User: A phenylalanine on a helix, with glutamates nearby, marks this site on the Roadblock/LAMTOR2 domain-containing protein from Thermofilum. How does my nanobody meet it?

Target: MSAPEIVEEFVVDADSLREKLMKMGVNSIVIAKNDEIKYKYPRDFNAEELVYKVKTLLYLLGQENQSFFVKPSNEVIFVFRADDALVIFAGDLDEKFEEEYSFVARLFLSEIA

Starting nanobody: QLQLVESGGGLVQAGGSLRLSCTASGSTTWIGWFRQGPGKEREFVAVIIWKSGSTYYVDSVKGRFTISRDNAKNTLYLQMNSLKSEDTAVYYCAAQSKANLNTDYWGKGTRVTVSS

Computed backbone of the complex, before any changes:
Amino acid sequence: MSAPEIVEEFVVDADSLREKLMKMGVNSIVIAKNDEIKYKYPRDFNAEELVYKVKTLLYLLGQENQSFFVKPSNEVIFVFRADDALVIFAGDLDEKFEEEYSFVARLFLSEIA
Amino acid sequence: QLQLVESGGGLVQAGGSLRLSCTASGSTTWIGWFRQGPGKEREFVAVIIWKSGSTYYVDSVKGRFTISRDNAKNTLYLQMNSLKSEDTAVYYCAAQSKANLNTDYWGKGTRVTVSS
């Protein structure tokens, strides 16, 4: 596959990364590290419930991958985990962006932690 | 276990050009370049997303750096033009392996020094 001619710009800060994700269907974002919520969007969002749900699904499914999708209902959830960190994107996610979500999750985690 | 081997670093005058290479031993989901300048945190430079073929750049290098890939050689390139002293850094190749989704892989880095 040849490289595309289109060059997309990343501005590496939390607001810009969030805006990029929202254009890819993400409605909610949670970043937890050391069992502590480090970032959540929207601000009135029950991030703790989402983290608990994801951790429960991880346990039940036995998932070993760093990142994966889960579809517990009509909403799609993308999860990235590294060491003691958990990054969760939820919304009208499109699986065609899986590799983008995976990479952006790393940038977002690096910016917040 | 994916192996990433960088090459092409060196000393170059400001305004000059340099091309970095990274050979990967296996298939990747994303592969890209990060850099760490003296006394600075490691920062993102450029990435290629395998499935979409999309490329992304940090703002400070847009228009000056071009990331590309030769799929037949499984080699990633970073063409760096109009180099500035602030581009001085150790450049790291990094990727997520399609064969092992449990961790990311990093090369040992290649040093780029831009003299004024």
């Amino acid at each position: 596959m040849s490289a595309p001619e289109i060059v997309e710009e990343f501005v590496v800060d939390a607001d810009s990364l969030r805006e990029k994700l929202m254009k890819m269907g993400v409605n909610s974002i949670v970043i937890a590290k050391n069992d502590e919520i480090k970032y959540k969007y929207p601000r009135d969002f029950n991030a703790e419930e989402l983290v608990y749900k994801v951790k429960t699904l991880l346990y039940l499914l036995g998932q070993e991958n760093q990142s994966f999708f889960v579809k517990p209902s009509n909403e799609v959830i993308f999860v990235f985990r590294a060491d003691d960190a958990l990054v969760i994107f939820a919304g009208d996610l499109d699986e065609k962006f899986e590799e983008e979500y995976s990479f952006v999750a790393r940038l977002f985690l690096s910016e917040i932690a | 276990q994916l192996q990433l081997v960088e090459s092409g670093g060196g000393l170059v005058q400001a305004g000059g050009s340099l091309r970095l290479s990274c050979t990967a031993s296996g298939s990747t989901t994303w592969i890209g370049w990060f850099r760490q300048g003296p006394g600075k945190e490691r920062e993102f430079v450029a990435v290629i997303i395998w499935k979409s073929g999309s490329t992304y750049y940090v703002d400070s290098v847009k228009g000056r750096f071009t990331i590309s890939r030769d799929n037949a050689k499984n080699t990633l390139y970073l063409q760096m033009n109009s180099l500035k002293s602030e581009d001085t850094a150790v450049y790291y190749c990094a990727a997520q392996s399609k064969a092992n989704l449990n961790t990311d892989y990093w090369g040992k880095g290649t040093r780029v020094t831009v003299s004024s």

Expert: Every structure and binding outcome here comes from computation, not measurement. Numbering is sequential along each chain, without an antibody scheme. That phenylalanine is target F103, surrounded by binder W30, F34, F44 and V47. Binder T55 and Y57 pair backbone to backbone with the target strand carrying E8 and F10, while binder K51 and D104 form salt bridges with target E98 and R106, respectively. This design is the current lead, and each round's mutations are made in whichever nanobody leads at the time.

User: What does I49F/Y56R do?

Expert: Computed binding goes down sharply. Binder I49 rests against target E99 and E100, and binder Y56 against target E8, F10, K20 and E100. The mutant cannot be placed reliably, so the effects of added bulk and added charge remain unresolved.

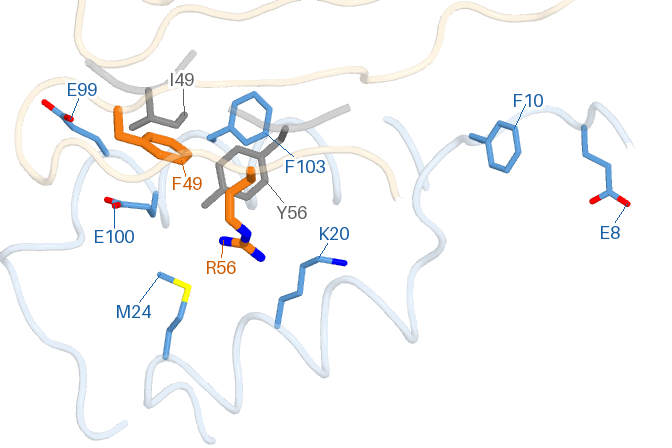
Binder I49F/Y56R is shown near target E8, F10, K20, E99 and E100, with old side chains gray, new ones orange and target residues blue. In every panel, a dashed line is a polar contact in that particular model; the text goes by what most predictions agree on, which may be fewer bonds.

User: And V47L/N102G?

Expert: It ranks far worse. Binder V47 touches target F103, whereas binder N102 only grazes target E64 and Q66. Leucine is longer and glycine more flexible, but with no dependable pose, neither can be singled out.

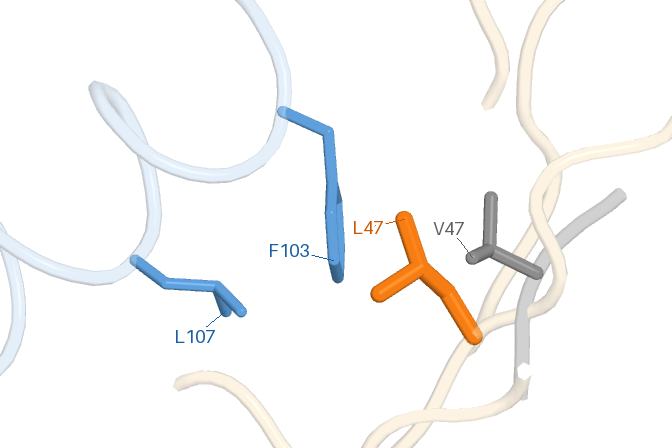
Binder V47L appears beside target F103 and L107.

User: How about V47I/S52D?

Expert: A large predicted loss follows, with no settled placement. Besides altering a contact with target F103, the pair replaces binder S52, which hydrogen bonds to target E100. Aspartate might repel that glutamate, though its effect is not isolated.

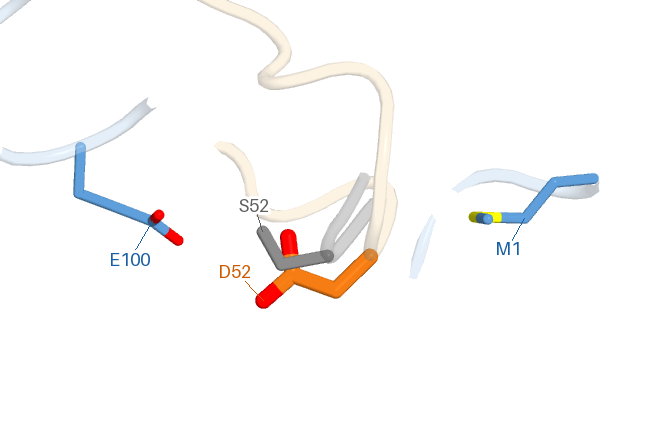
Binder S52D is overlaid on the earlier pose near target M1 and E100.

User: What comes of T103Y/D104T?

Expert: It scores far below the current lead. Binder T103 has a backbone hydrogen bond with target Q66, and binder D104 pairs with target R106. Neutral threonine cannot keep that salt bridge, a plausible cost, although the mutant's position is uncertain.

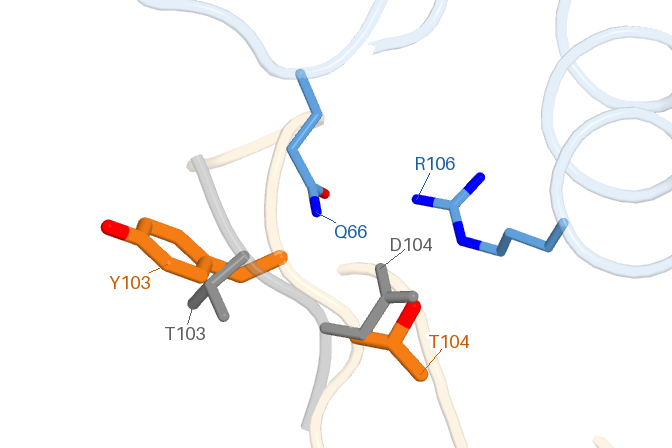
Binder T103Y/D104T is overlaid on the earlier pose beside target Q66 and R106.

User: What about T29I alone?

Expert: It is computed to be strongly unfavorable. Binder T29 lies against target E99, and the mutant has no trustworthy pose. A small polar side chain may suit this charged neighbor better than a larger, greasy one.

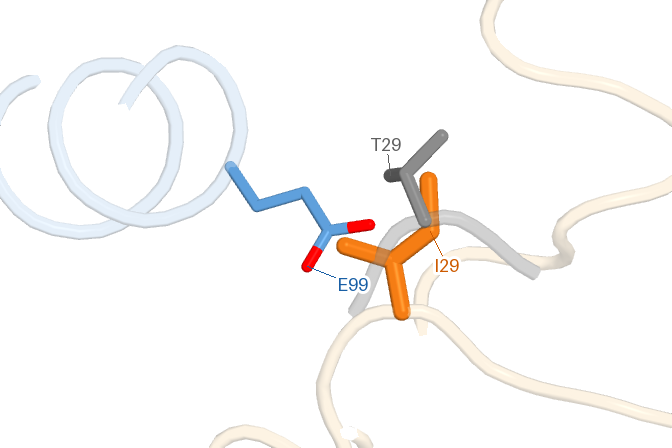
Binder T29I is drawn with target E99.

User: How does I49Y/N102H fare?

Expert: Computed binding drops steeply, and no clear arrangement emerges. As with phenylalanine, a ring at binder position 49 may crowd target E99 and E100, but both aromatic mutations come with a second change.

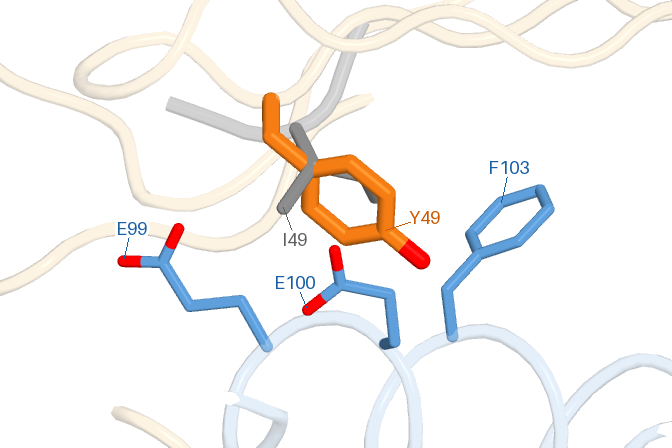
Binder I49Y is superimposed on the earlier pose by target E99, E100 and F103.

User: And T103S?

Expert: It ranks worse. Binder position 103 goes from a backbone hydrogen bond with target Q66 to a glancing contact, and binder L101 loses its backbone pairing with the same residue. Farther off, binder F44 gains target V12 while binder Y57 loses target V7. Threonine's methyl branch may help hold this loop in shape.

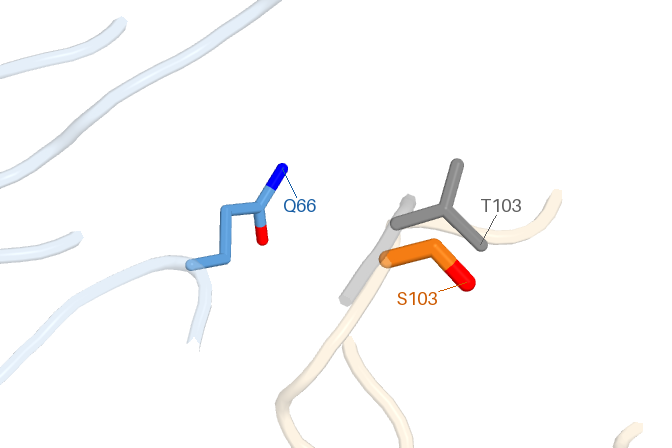
Binder T103S appears next to target Q66.

User: What happens with S52R/D104N?

Expert: The predicted loss is large, and the pose is unresolved. Arginine replaces the small serine that bonds to target E100, while asparagine removes the charge facing target R106. Either could be responsible.

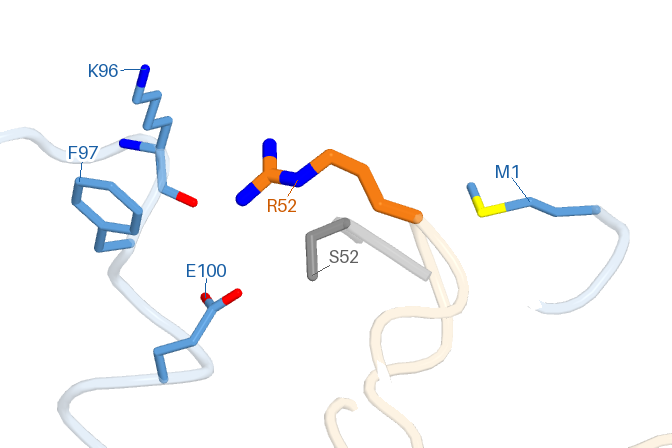
Binder S52R is laid onto the earlier pose among target M1, K96, F97 and E100.

User: What about K51H/Q96T?

Expert: This pair scores far below the current lead. Binder K51 forms a salt bridge with target E98, and binder Q96 hydrogen bonds to target S102. The shorter replacements may not reach, but there is no reliable structure to confirm it.

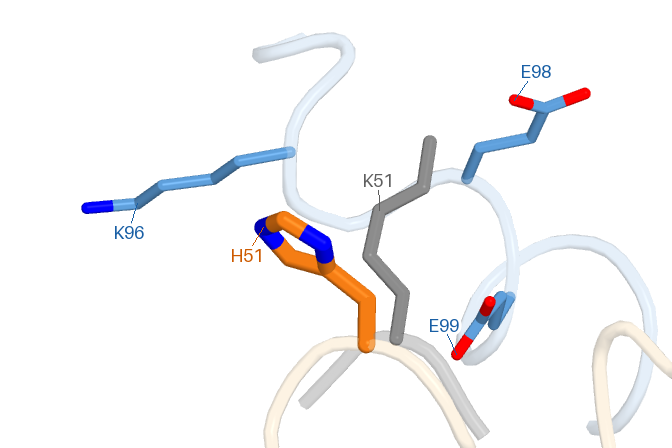
Binder K51H is shown with target K96, E98 and E99.

User: And I49L/L101P?

Expert: Computed binding goes down. Binder L49 keeps the contacts with target E99 and E100, but binder P101 gives up target N65 and the backbone pairing with target Q66. Binder T29, Y57 and T103 also lose contacts. Proline, rigid and lacking an amide hydrogen, is a plausible cause, though leucine may contribute.

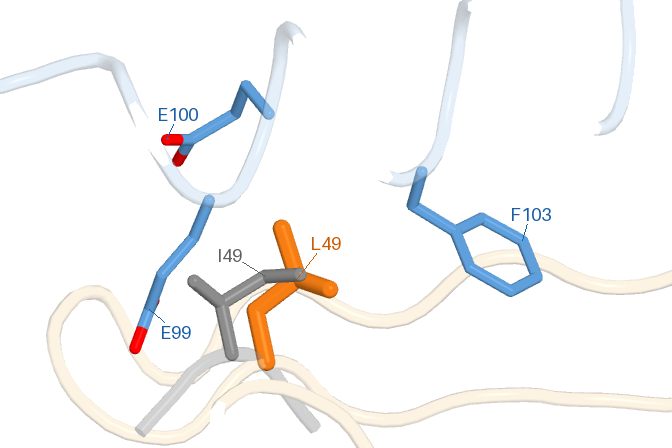
Binder I49L sits beside target E99, E100 and F103.

User: How does T55K/D104T do?

Expert: It ranks far worse, so the starting design remains the current lead. Binder T55 holds target E8 through its backbone, which lysine could in principle also do. No pose is convincing, but suspicion falls again on removing the salt bridge to target R106.

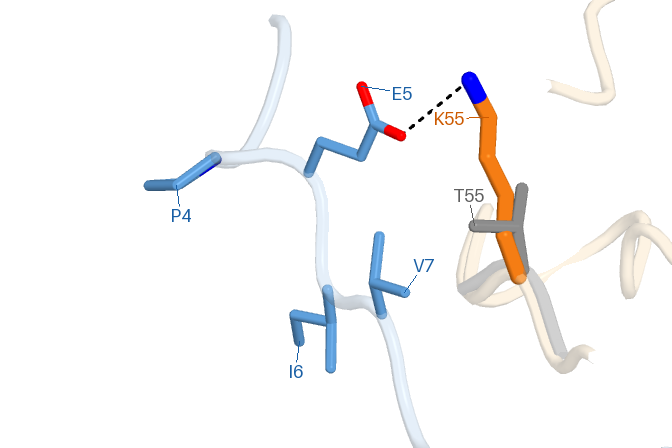
Binder T55K is drawn alongside target P4, E5, I6 and V7.

User: What does G53R/K98R do?

Expert: It brings a predicted gain and becomes the current lead. Neither original residue touches the target steadily, nor does binder R53, but binder R98 forms a salt bridge with target E99. Arginine's longer reach and broad charged tip may explain this, although the mutations are not separated. The gain comes despite binder T103 losing its hydrogen bond to target Q66.

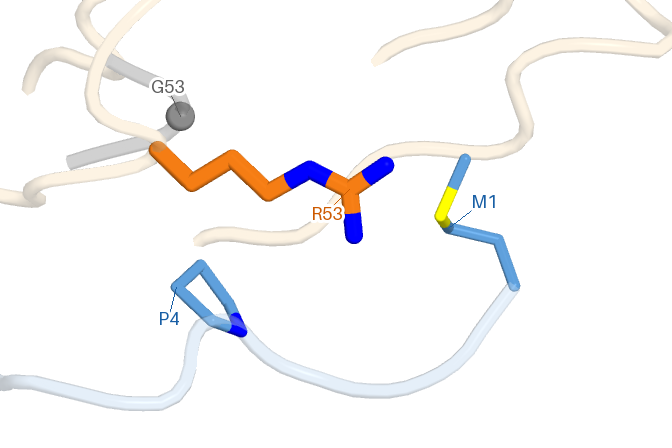
Binder G53R appears with target M1 and P4.

User: From there, what about W30S/R53E?

Expert: Computed binding falls a long way, leaving no credible placement. Binder W30 lies against target F103 and R106, a surface serine is too small to cover. Glutamate at binder position 53 also adds negative charge near an acidic site, so both may hurt.

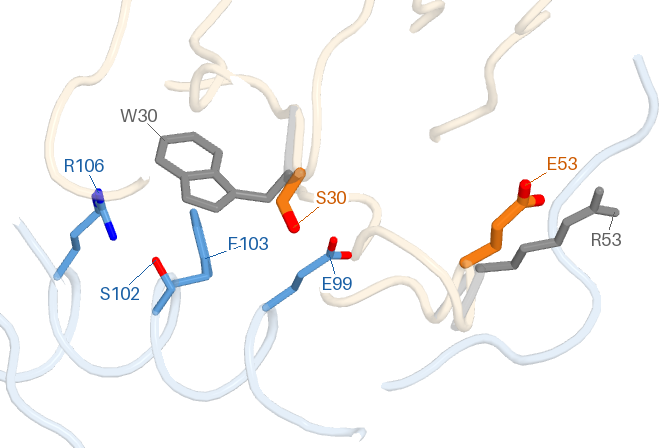
Binder W30S/R53E is overlaid on the earlier pose with target E99, S102, F103 and R106.

User: And T55W/D104Y?

Expert: The pair is computed to be highly unfavorable. It puts a bulky ring on the binder strand that pairs with target E8 and removes the acid facing target R106. With the geometry uncertain, the loss cannot be divided between them.

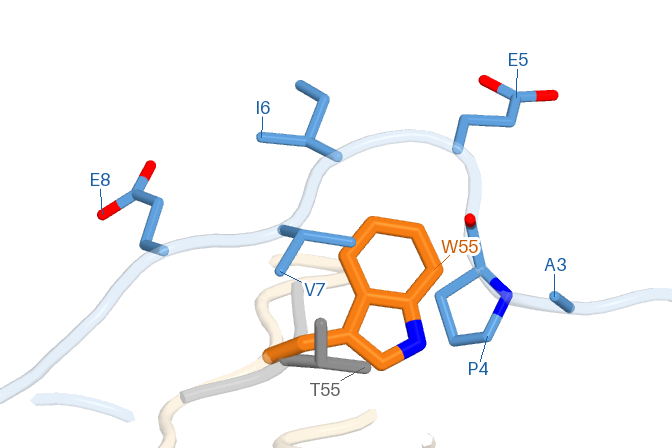
Binder T55W is superimposed on the earlier pose along target A3 through E8.

User: How does K51R/L101I compare?

Expert: It scores below the current lead. Binder R51 keeps its backbone hydrogen bond to target E99 and reaches the backbone of target E95, but no longer nestles against the former. Binder I101 loses target N65 and the pairing with target Q66, which binder N102 now contacts instead, and binder Q96 loses target S102. Isoleucine's branch close to the backbone may shift the loop.

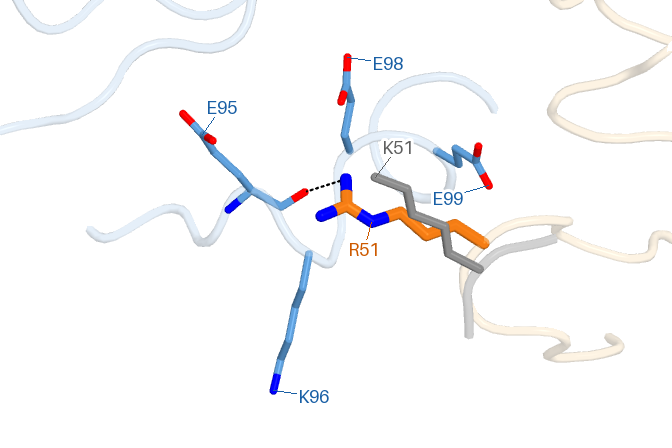
Binder K51R is shown among target E95, K96, E98 and E99.

User: What comes of T55R/L101R?

Expert: Computed binding goes up, and both mutations join the current lead. Binder R55 keeps the backbone pairing with target E8, extends it to target I6 and forms a salt bridge with target E5. Binder R101 trades contact with target N65 for a salt bridge with target E98, while preserving the pairing with target Q66. Each appears to add charge complementarity without sacrificing backbone bonds, though their shares are unknown.

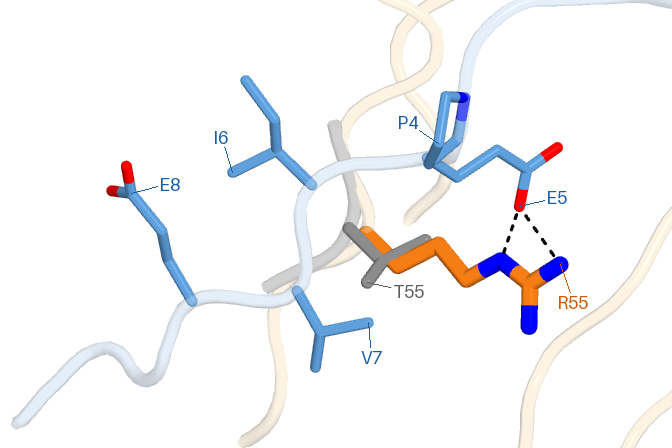
Binder T55R lies alongside target P4 through E8.

User: And R53Y?

Expert: That gives a predicted loss. Binder R53 only brushes target E5 and I6, and tyrosine makes no lasting contact, so contacts explain little. Longer-range attraction to the acidic target may favor arginine, which would also fit the glycine and glutamate variants.

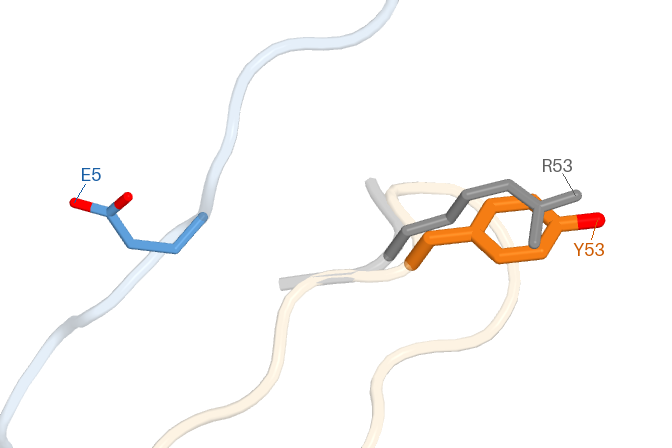
Binder R53Y is drawn with target E5.

User: What about V47L/Y56W?

Expert: It ranks far worse. Binder L47 still touches target F103, and binder W56 keeps tyrosine's contacts with target E8, F10, K20 and E100 while adding target F103 and V104. The extra contact may reflect crowding, but V47L also appears in an earlier large loss, so tryptophan cannot take all the blame.

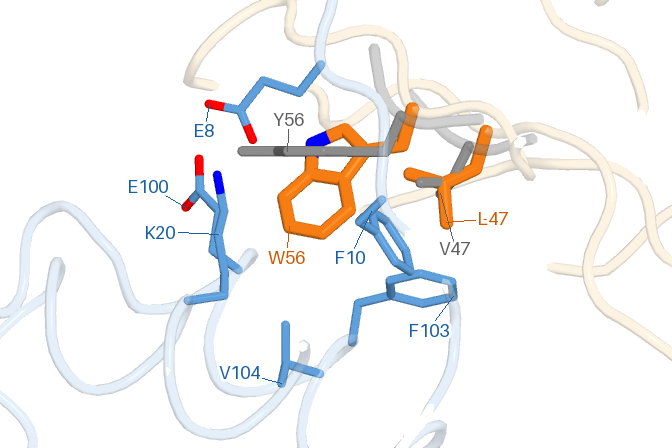
Binder V47L/Y56W appears among target E8, F10, K20, E100, F103 and V104.

User: How does Y56M fare?

Expert: It is computed to be favorable and becomes the current lead. Binder M56 keeps target F10 and K20 while leaving target E8 and E100, and binder K51 loses its salt bridge with target E98. Lost contacts alone do not explain a gain. Perhaps flexible, nonpolar methionine fits against the phenylalanine ring and lysine stem without pressing on the acids.

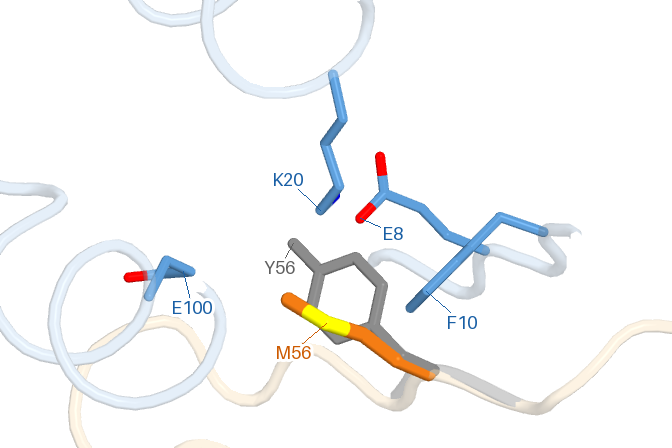
Binder Y56M is shown with target E8, F10, K20 and E100.

User: Which design ranks best overall?

Expert: The one carrying G53R/T55R/Y56M/K98R/L101R, whose predicted binding is far above that of the start, with a confidently modelled interface.

Final nanobody: QLQLVESGGGLVQAGGSLRLSCTASGSTTWIGWFRQGPGKEREFVAVIIWKSRSRMYVDSVKGRFTISRDNAKNTLYLQMNSLKSEDTAVYYCAAQSRANRNTDYWGKGTRVTVSS

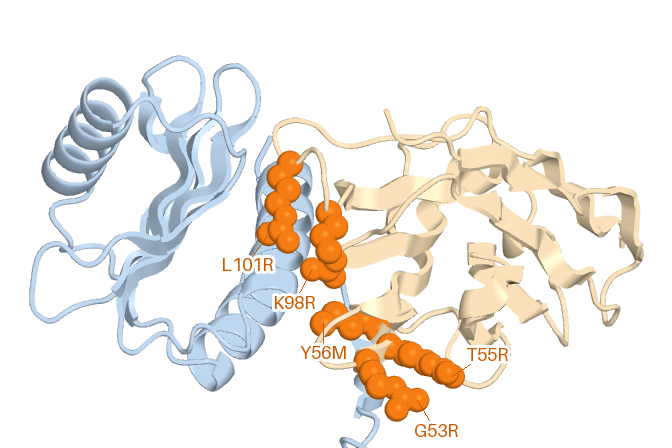
The whole final complex shows the target in pale blue and the binder in pale orange, with side chains that differ from the start as orange spheres.

User: So what does this target want from a binder?

Expert: The predictions favor a hydrophobic center with positive charge around it. Binder W30, F34, F44 and V47 enclose target F103, and methionine at binder position 56 suits target F10 and K20. Arginines at binder positions 55, 98 and 101 meet target E5, E99 and E98, respectively, while arginine outranks tyrosine at binder position 53. Target R106 calls for the opposite charge, supplied by binder D104.

They also favor intact backbone pairing: binder positions 55, 57 and 59 along target I6, E8 and F10, and binder position 101 with target Q66. Threonine is preferred to isoleucine at binder position 29 and to serine at 103.

In the binder, the predictions argue against neutralizing D104, shrinking W30, enlarging V47, replacing S52, putting rings at position 49, or placing proline or isoleucine at 101. Those warnings all come from paired mutations, so each is less certain than a result from a single change.